The target, a thioredoxin family protein from the Terrabacteria group: MSNGDCCASTASDRLPGAAPAAGGGPLVEILYFDGCPNHHPAIALVERISRELGIAPNVRLVKVPDQQAAQRLRCLGSPTIRVGGVDVDPQTEERDDYALSCRIFRTESGLSGQPDERWVRDALLREAGAASSSPT

The starting design, a 63-residue minibinder: QRLYPIEKIIENGETLYDAGGVKFTPEEMRLIREEFKNAPYVRLGNYIYYMDKNSRVYLIRKQ

Predicted starting complex, target first:
Amino acid sequence: MSNGDCCASTASDRLPGAAPAAGGGPLVEILYFDGCPNHHPAIALVERISRELGIAPNVRLVKVPDQQAAQRLRCLGSPTIRVGGVDVDPQTEERDDYALSCRIFRTESGLSGQPDERWVRDALLREAGAASSSPT
Amino acid sequence: QRLYPIEKIIENGETLYDAGGVKFTPEEMRLIREEFKNAPYVRLGNYIYYMDKNSRVYLIRKQ
């Protein structure tokens, strides 16, 4: 009777393998909403740093349409950039309320609508290094 | 979870803004207000700010 509700939802919610990207490269999520345009330069930043490092990340661009989605996706404002599930801003605390907000970063060079390049670089290197930690 | 109105203060001869003990500079205040053109909430670091219909800005703090 209510078969799809029970099994399909559970199966979709319980596919953790869908999070790891094929090819083994770091998963990069860029969450955004249409009101805040700062995700465009964030995408460009991730692509540039990846090229400089010789890393082929799996970039997922995720539109956040409303407040309920912001909470479900754990969005810390637009843009939210996660590498391996961890926000690139090292000062981030995960206990804050999730809201459909524009995001300003506190960087070493001042306030910016973009994360610090070093945060992105460090996150990509960390995740790439973690994936290759198999001694032989 | 409390709303703290932002008040302009003078400290050591410098203009600052204060909301519930959280202080920030005029440049930070300007950037926060600029981003409210795009959304009713702005996150700066770990703090969320809200602007009401009368353009008053509040810091949202959790207990």

The site centers on a target strand running from S101 to I104. Binder residues 41 to 45 lie along it, making backbone hydrogen bonds with target C102 and I104. A binder helix covers the nonpolar target residues I104 and L111 and extends toward the target loop around F33 and P37. Binder N46 and I48 meet a more polar target loop, Q91 to D97.

All structures and changes in binding described here are predictions, not measurements. Target residues are always labelled as such; the rest belong to the binder.

## Step 1: L44W

Q: What does L44W do in the binder's pairing strand?

A: It is predicted to weaken binding greatly. L44 rests against target I104 and L111, whereas the tryptophan variant has no reliable modelled placement. The large indole probably lacks room.

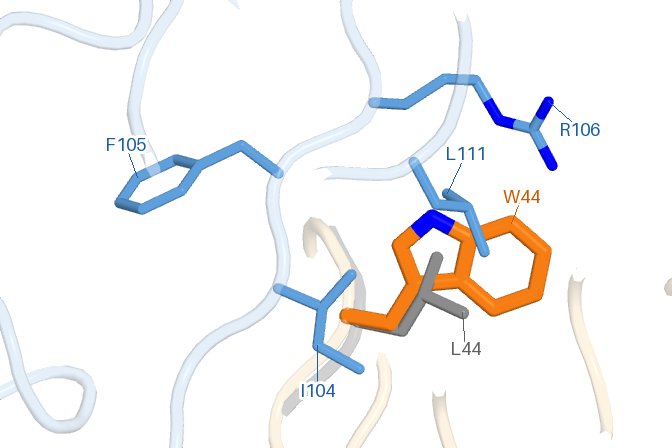
L44W beside target I104, R106 and L111, with the old side chain gray, the new one orange and target residues blue. Here and below, any dashes link polar atoms that lie close in one sampled model; the description keeps to bonds found in a majority of the models.

## Step 2: E28R

Q: How does a charge reversal in the helix, E28R, fare?

A: It scores far below the starting design. E28 touches target L111, and with arginine the complex becomes too uncertain to read. Repulsion from nearby target R106 is a plausible cause.

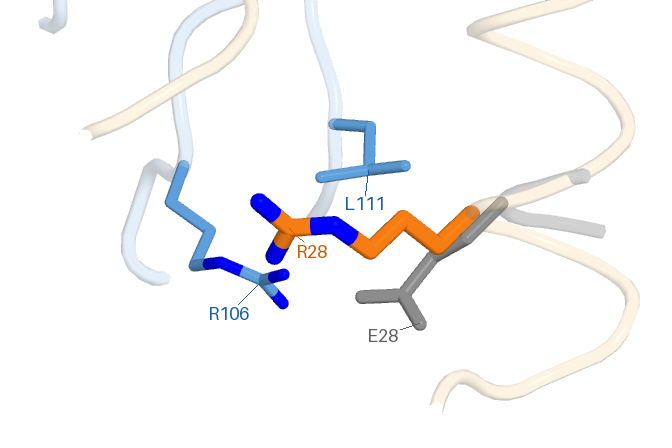
E28R laid onto the earlier design's pose, with target R106 and L111.

## Step 3: R43E

Q: What about the opposite reversal, R43E, in the pairing strand?

A: This is computed to be very unfavorable. R43 pairs with the target strand through its backbone, while its side chain hydrogen bonds to the backbone of target L76 and D97. Glutamate cannot donate those side-chain bonds, which may be why no dependable complex emerges.

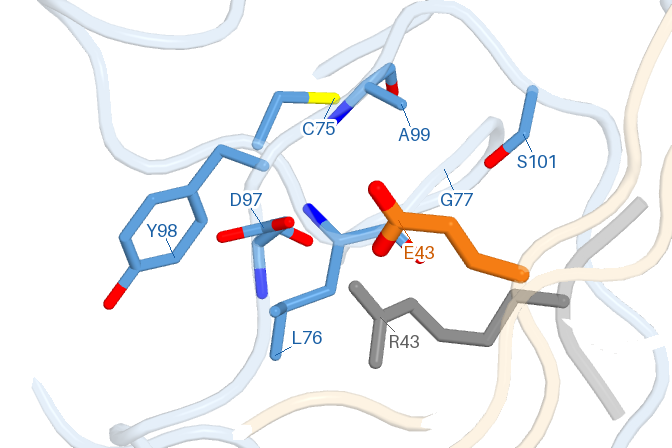
R43E overlaid on the earlier design's pose, near target L76, D97 and S101.

## Step 4: R43I

Q: How does an uncharged substitution there, R43I, compare?

A: It also scores far below the start, with no convincing binding geometry. Isoleucine suits strands but lacks arginine's reach and hydrogen bond donors, suggesting that this position needs more than the absence of negative charge.

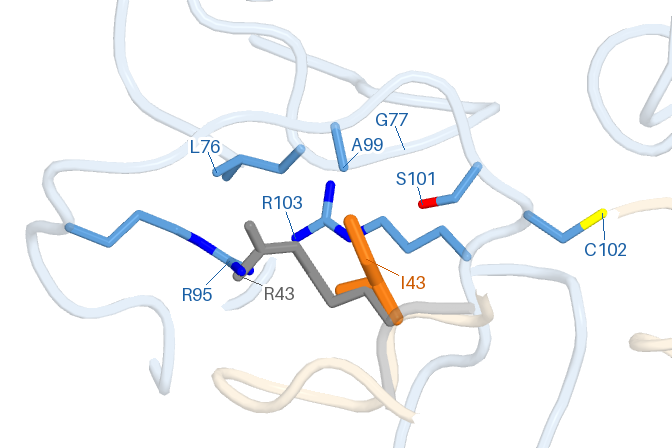
R43I among target L76, R95, S101 and R103.

## Step 5: V42M

Q: Does V42M, next door in the strand, matter?

A: It is predicted to be harmless but no help, so valine stays. Both side chains touch target I104. Elsewhere, L31 loses contact with target L111, and N38 with target G35.

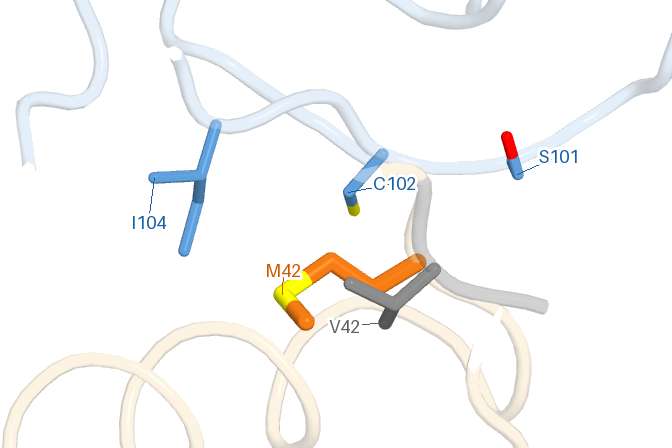
V42M with target S101, C102 and I104.

## Step 6: E35K and A39I

Q: What comes of combining E35K in the helix with A39I in the following loop?

A: Predicted binding is about the same, and neither is kept. K35 lies against target C102 and I104 as glutamate does, hinting that this contact depends on the carbon chain more than the charge. I39 retains target F33 and adds target L100, without a net gain for the pair.

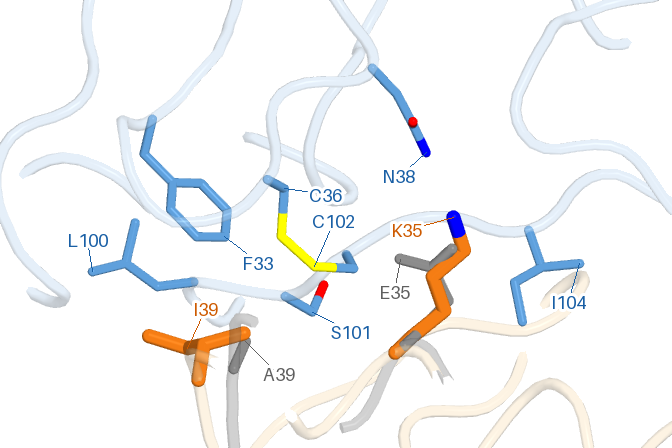
E35K and A39I with target F33, L100, C102 and I104.

## Step 7: N38F

Q: What is the effect of N38F at the end of the helix?

A: The modelled interaction gets stronger, making this the best design so far. Binder N38 touches target G35, C36 and C102, while phenylalanine settles against target P37. Aromatic rings pack well on proline, a likely source of the gain. N46 also picks up a backbone hydrogen bond with target R95.

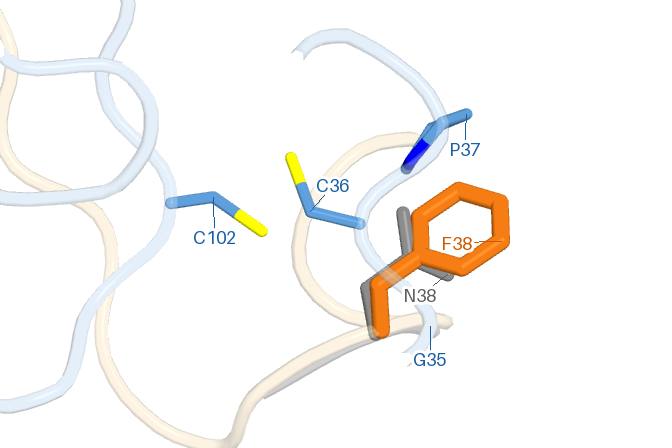
N38F beside target G35, C36, P37 and C102.

## Step 8: L31F

Q: And L31F, in the middle of the helix?

A: It is predicted to strengthen binding and is carried forward. In the preceding design, L31 reaches only target L111, whereas F31 spans target I104, L111 and S112. The broader ring presumably buries more of this largely nonpolar patch.

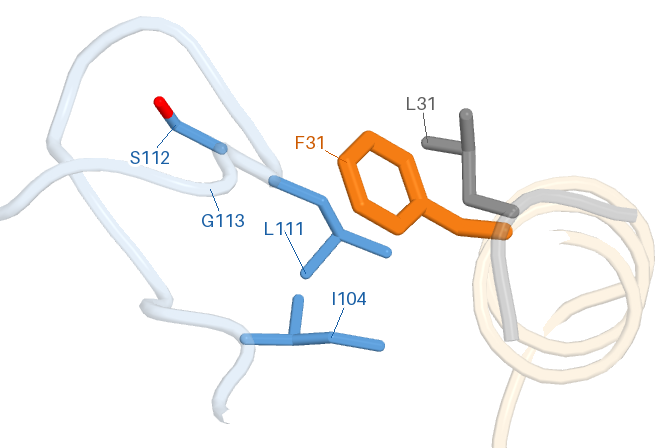
L31F with target I104, L111 and S112.

## Step 9: E28R

Q: How does E28R behave with F31 and F38 in place?

A: It scores far below the best design so far. E28 now forms a salt bridge with target R106. Arginine still touches target L111 but puts two positive charges close together, supporting the repulsion proposed earlier. N46 also loses its hydrogen bonds to the backbone of target Q91 and E93.

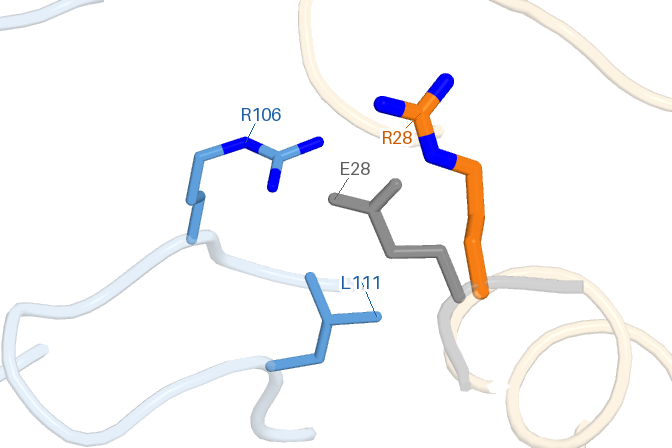
E28R next to target R106 and L111.

## Step 10: Y41I

Q: What happens when Y41I removes a ring from the pairing strand?

A: The change is computed to be neutral, and tyrosine stays. Isoleucine preserves both the contact with target S101 and the backbone hydrogen bond with target C102, so the ring seems dispensable here.

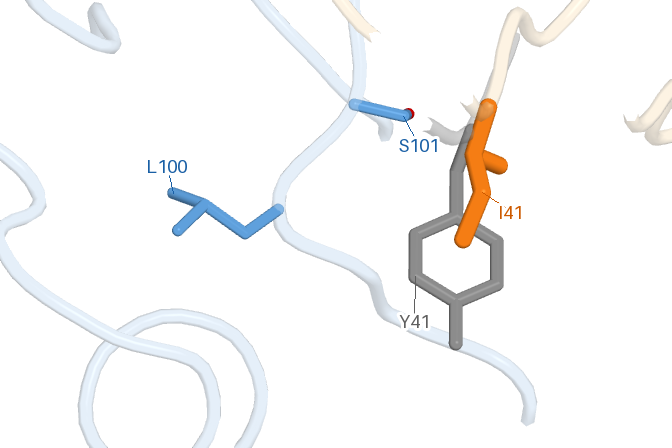
Y41I alongside target L100 and S101.

## Step 11: E27W

Q: What does a bulky helix substitution, E27W, do?

A: It scores about level with the best design so far and is not kept. E27 has no consistent partner on the target. Tryptophan reaches target L111, but E35 loses a hydrogen bond to target N38, and the two effects may cancel.

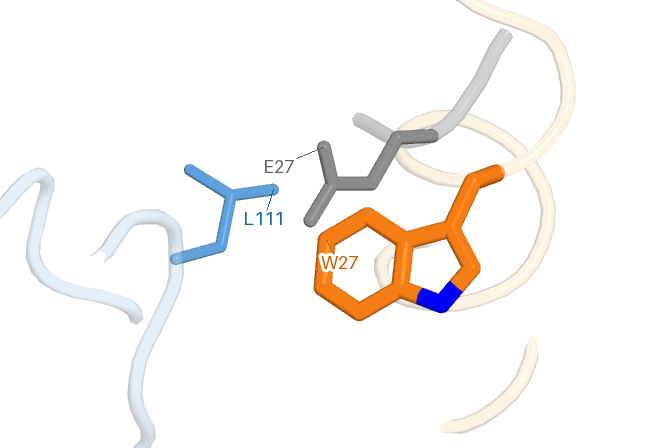
E27W near target L111.

## Step 12: Y41W and R43P

Q: How does the strand respond to Y41W together with R43P?

A: The pair is predicted to be very harmful, leaving no trustworthy model of the complex. Proline is the likelier culprit: it lacks the backbone NH used in strand pairing and cannot replace the salt bridge R43 now makes with target D97. Y41W is not tested alone, so its share is unknown.

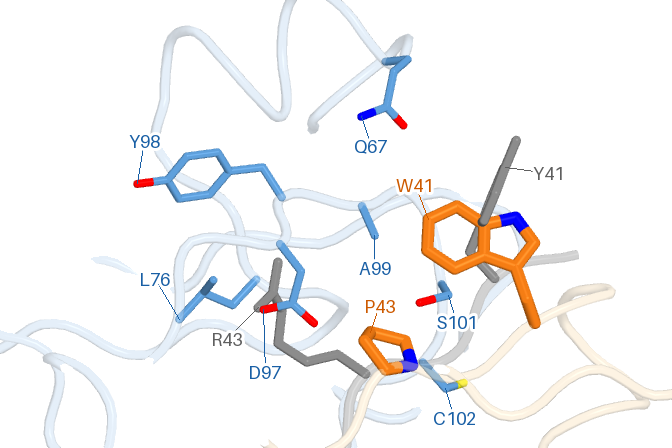
Y41W and R43P with target L76, D97, S101 and C102.

## Step 13: E28N

Q: What if E28N makes this helix position neutral?

A: The modelled interaction gets weaker, though less so than with arginine. Asparagine keeps the contact with target L111 but gives up the salt bridge to target R106. The order of negative, then neutral, then positive fits an electrostatic explanation.

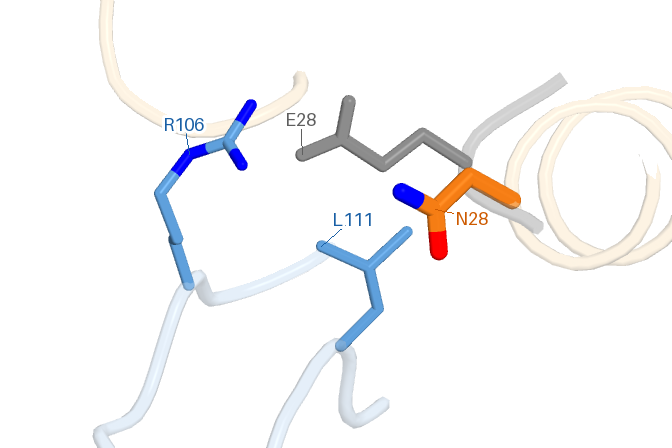
E28N with target R106 and L111.

## Step 14: I48L

Q: Does the isomer swap I48L, in the binder's next strand, make a difference?

A: It is computed to be favorable and joins the best design so far. Leucine keeps the contact with target D97 and adds target A99, while Y41 now meets target Q67. Branching farther from the backbone may fit this surface better.

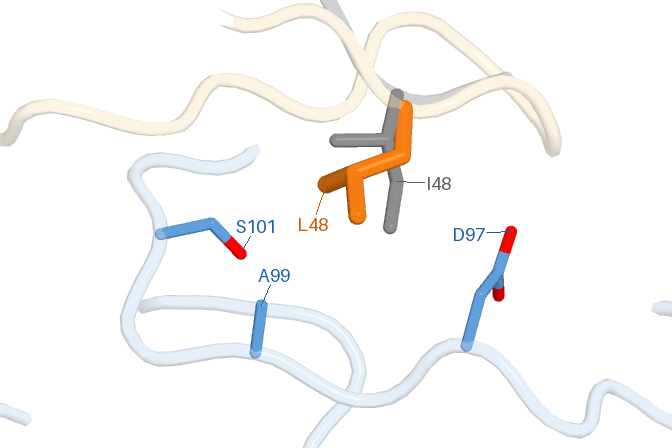
I48L beside target D97, A99 and S101.

## Step 15: F31E and N46E

Q: What follows from adding two acids, F31E in the helix and N46E in a loop?

A: Together they are predicted to weaken binding. E31 retains target L111 but loses target I104 and S112. E46 keeps its backbone bond with target R95 but loses asparagine's hydrogen bonds to the backbone of target Q91 and E93. Either the charge on a nonpolar patch or the missing amide donor could be responsible.

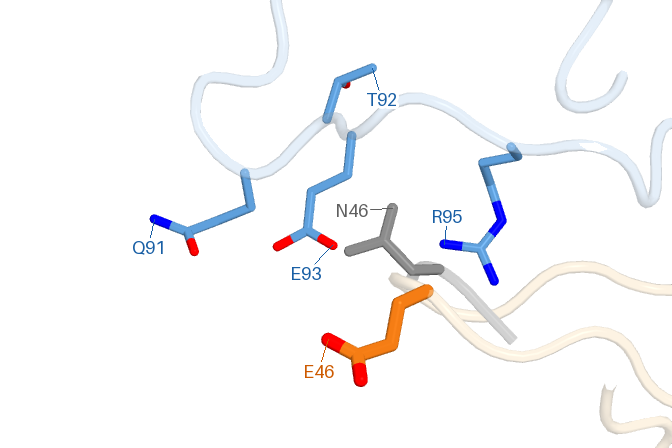
N46E with target Q91, T92, E93 and R95.

## Step 16: L44V

Q: How does a smaller strand residue, L44V, fare?

A: It scores above the best design so far and is kept. Leucine at this stage touches target I104 and R106, while valine touches target I104 and L111. I32 gains those same two partners, although E28 loses its salt bridge. Given the tryptophan result, a compact residue here may let the helix settle closer.

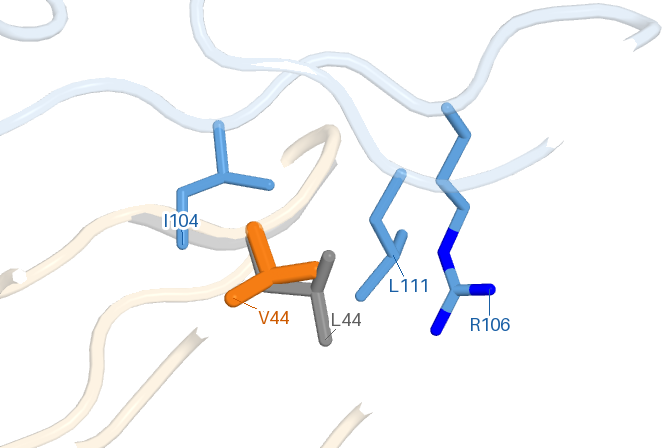
L44V among target I104, R106 and L111.

## Step 17: F38Y

Q: What does adding a hydroxyl at the helix end, F38Y, change?

A: Predicted binding holds steady, and phenylalanine stays. Both rings lie against target F33 and P37, so the hydroxyl appears to add nothing.

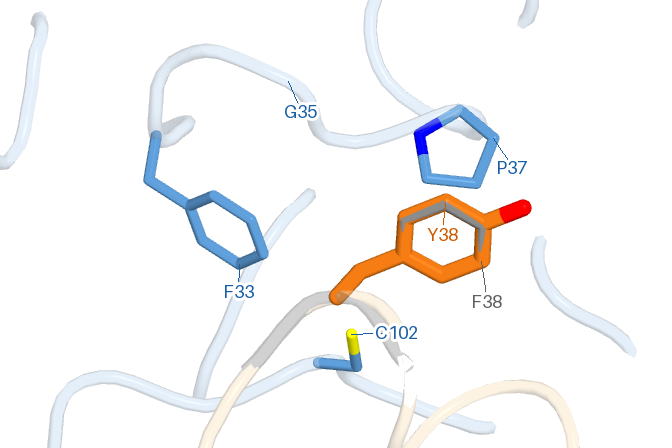
F38Y with target F33, G35 and P37.

## Step 18: I6A and E35M

Q: What about I6A in a loop, paired with E35M in the helix?

A: The pair is predicted to be helpful, and both are carried forward. M35 gives up glutamate's hydrogen bond to target N38, keeps target C102 and I104, and adds target P37. Nearby, P40 gains target L100. Position 6 has no lasting target contact either way, so methionine's nonpolar packing is the likelier cause, though neither substitution is isolated.

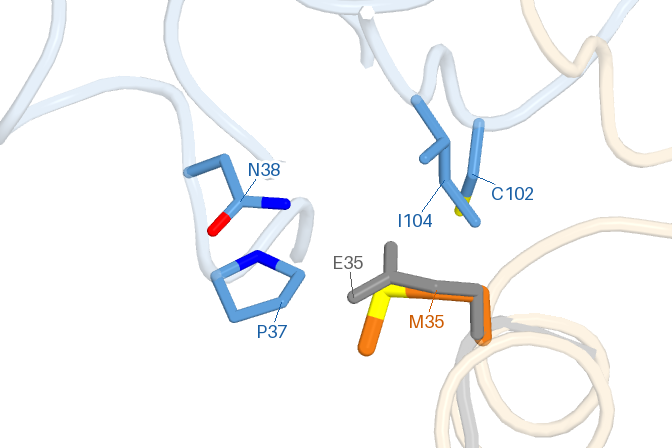
E35M with target P37, N38, C102 and I104.

## Step 19: P40L

Q: How does P40L, in the loop before the pairing strand, turn out?

A: It is computed to be neutral, and proline stays. Leucine loses proline's contact with target L100 and finds no stable replacement. Other contacts shift both ways and do not clearly explain the level result.

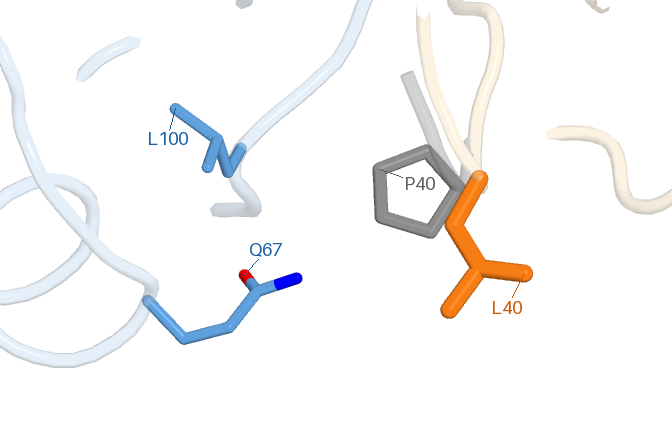
P40L near target Q67 and L100.

## The resulting design

The best design overall comes from step 18: QRLYPAEKIIENGETLYDAGGVKFTPEEMRFIREMFKFAPYVRVGNYLYYMDKNSRVYLIRKQ

It carries I6A, L31F, E35M, N38F, L44V and I48L. Its interface is modelled with confidence, and it scores far above the start in predicted binding.

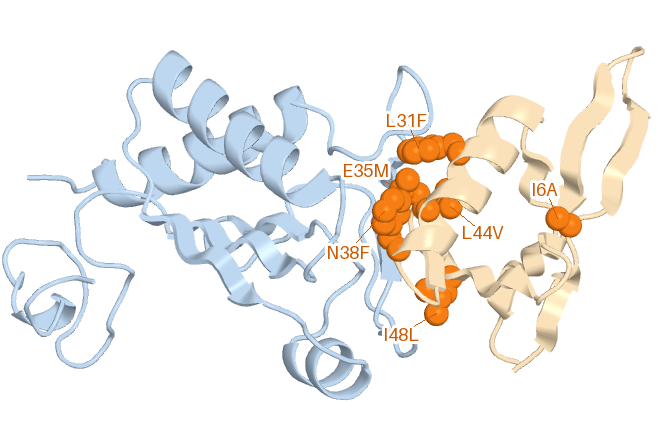
The whole final complex, with the target pale blue, the binder pale orange and side chains that differ from the start as orange spheres.

## What this target wants

The predictions favor a binder strand that pairs with target C102 and I104 through the backbone of positions 41, 43 and 45. Arginine is preferred at 43, where it reaches target L76 and D97, and compact valine at 44. Positions 41 and 42 are more forgiving, accepting isoleucine and methionine respectively.

Along the helix, they favor nonpolar coverage: phenylalanine at 31 over target I104 and L111, an aromatic ring at 38 against target F33 and P37, and probably methionine at 35 between them. Glutamate is the best residue tried at 28, near target R106, although its salt bridge is absent from the final model. On the other side of the strand, leucine suits 48, and asparagine at 46 supplies hydrogen bonds to the target loop's backbone.

The predictions argue against positive charge at 28, great bulk at 44, replacing R43, and placing acids at 31 and 46 together.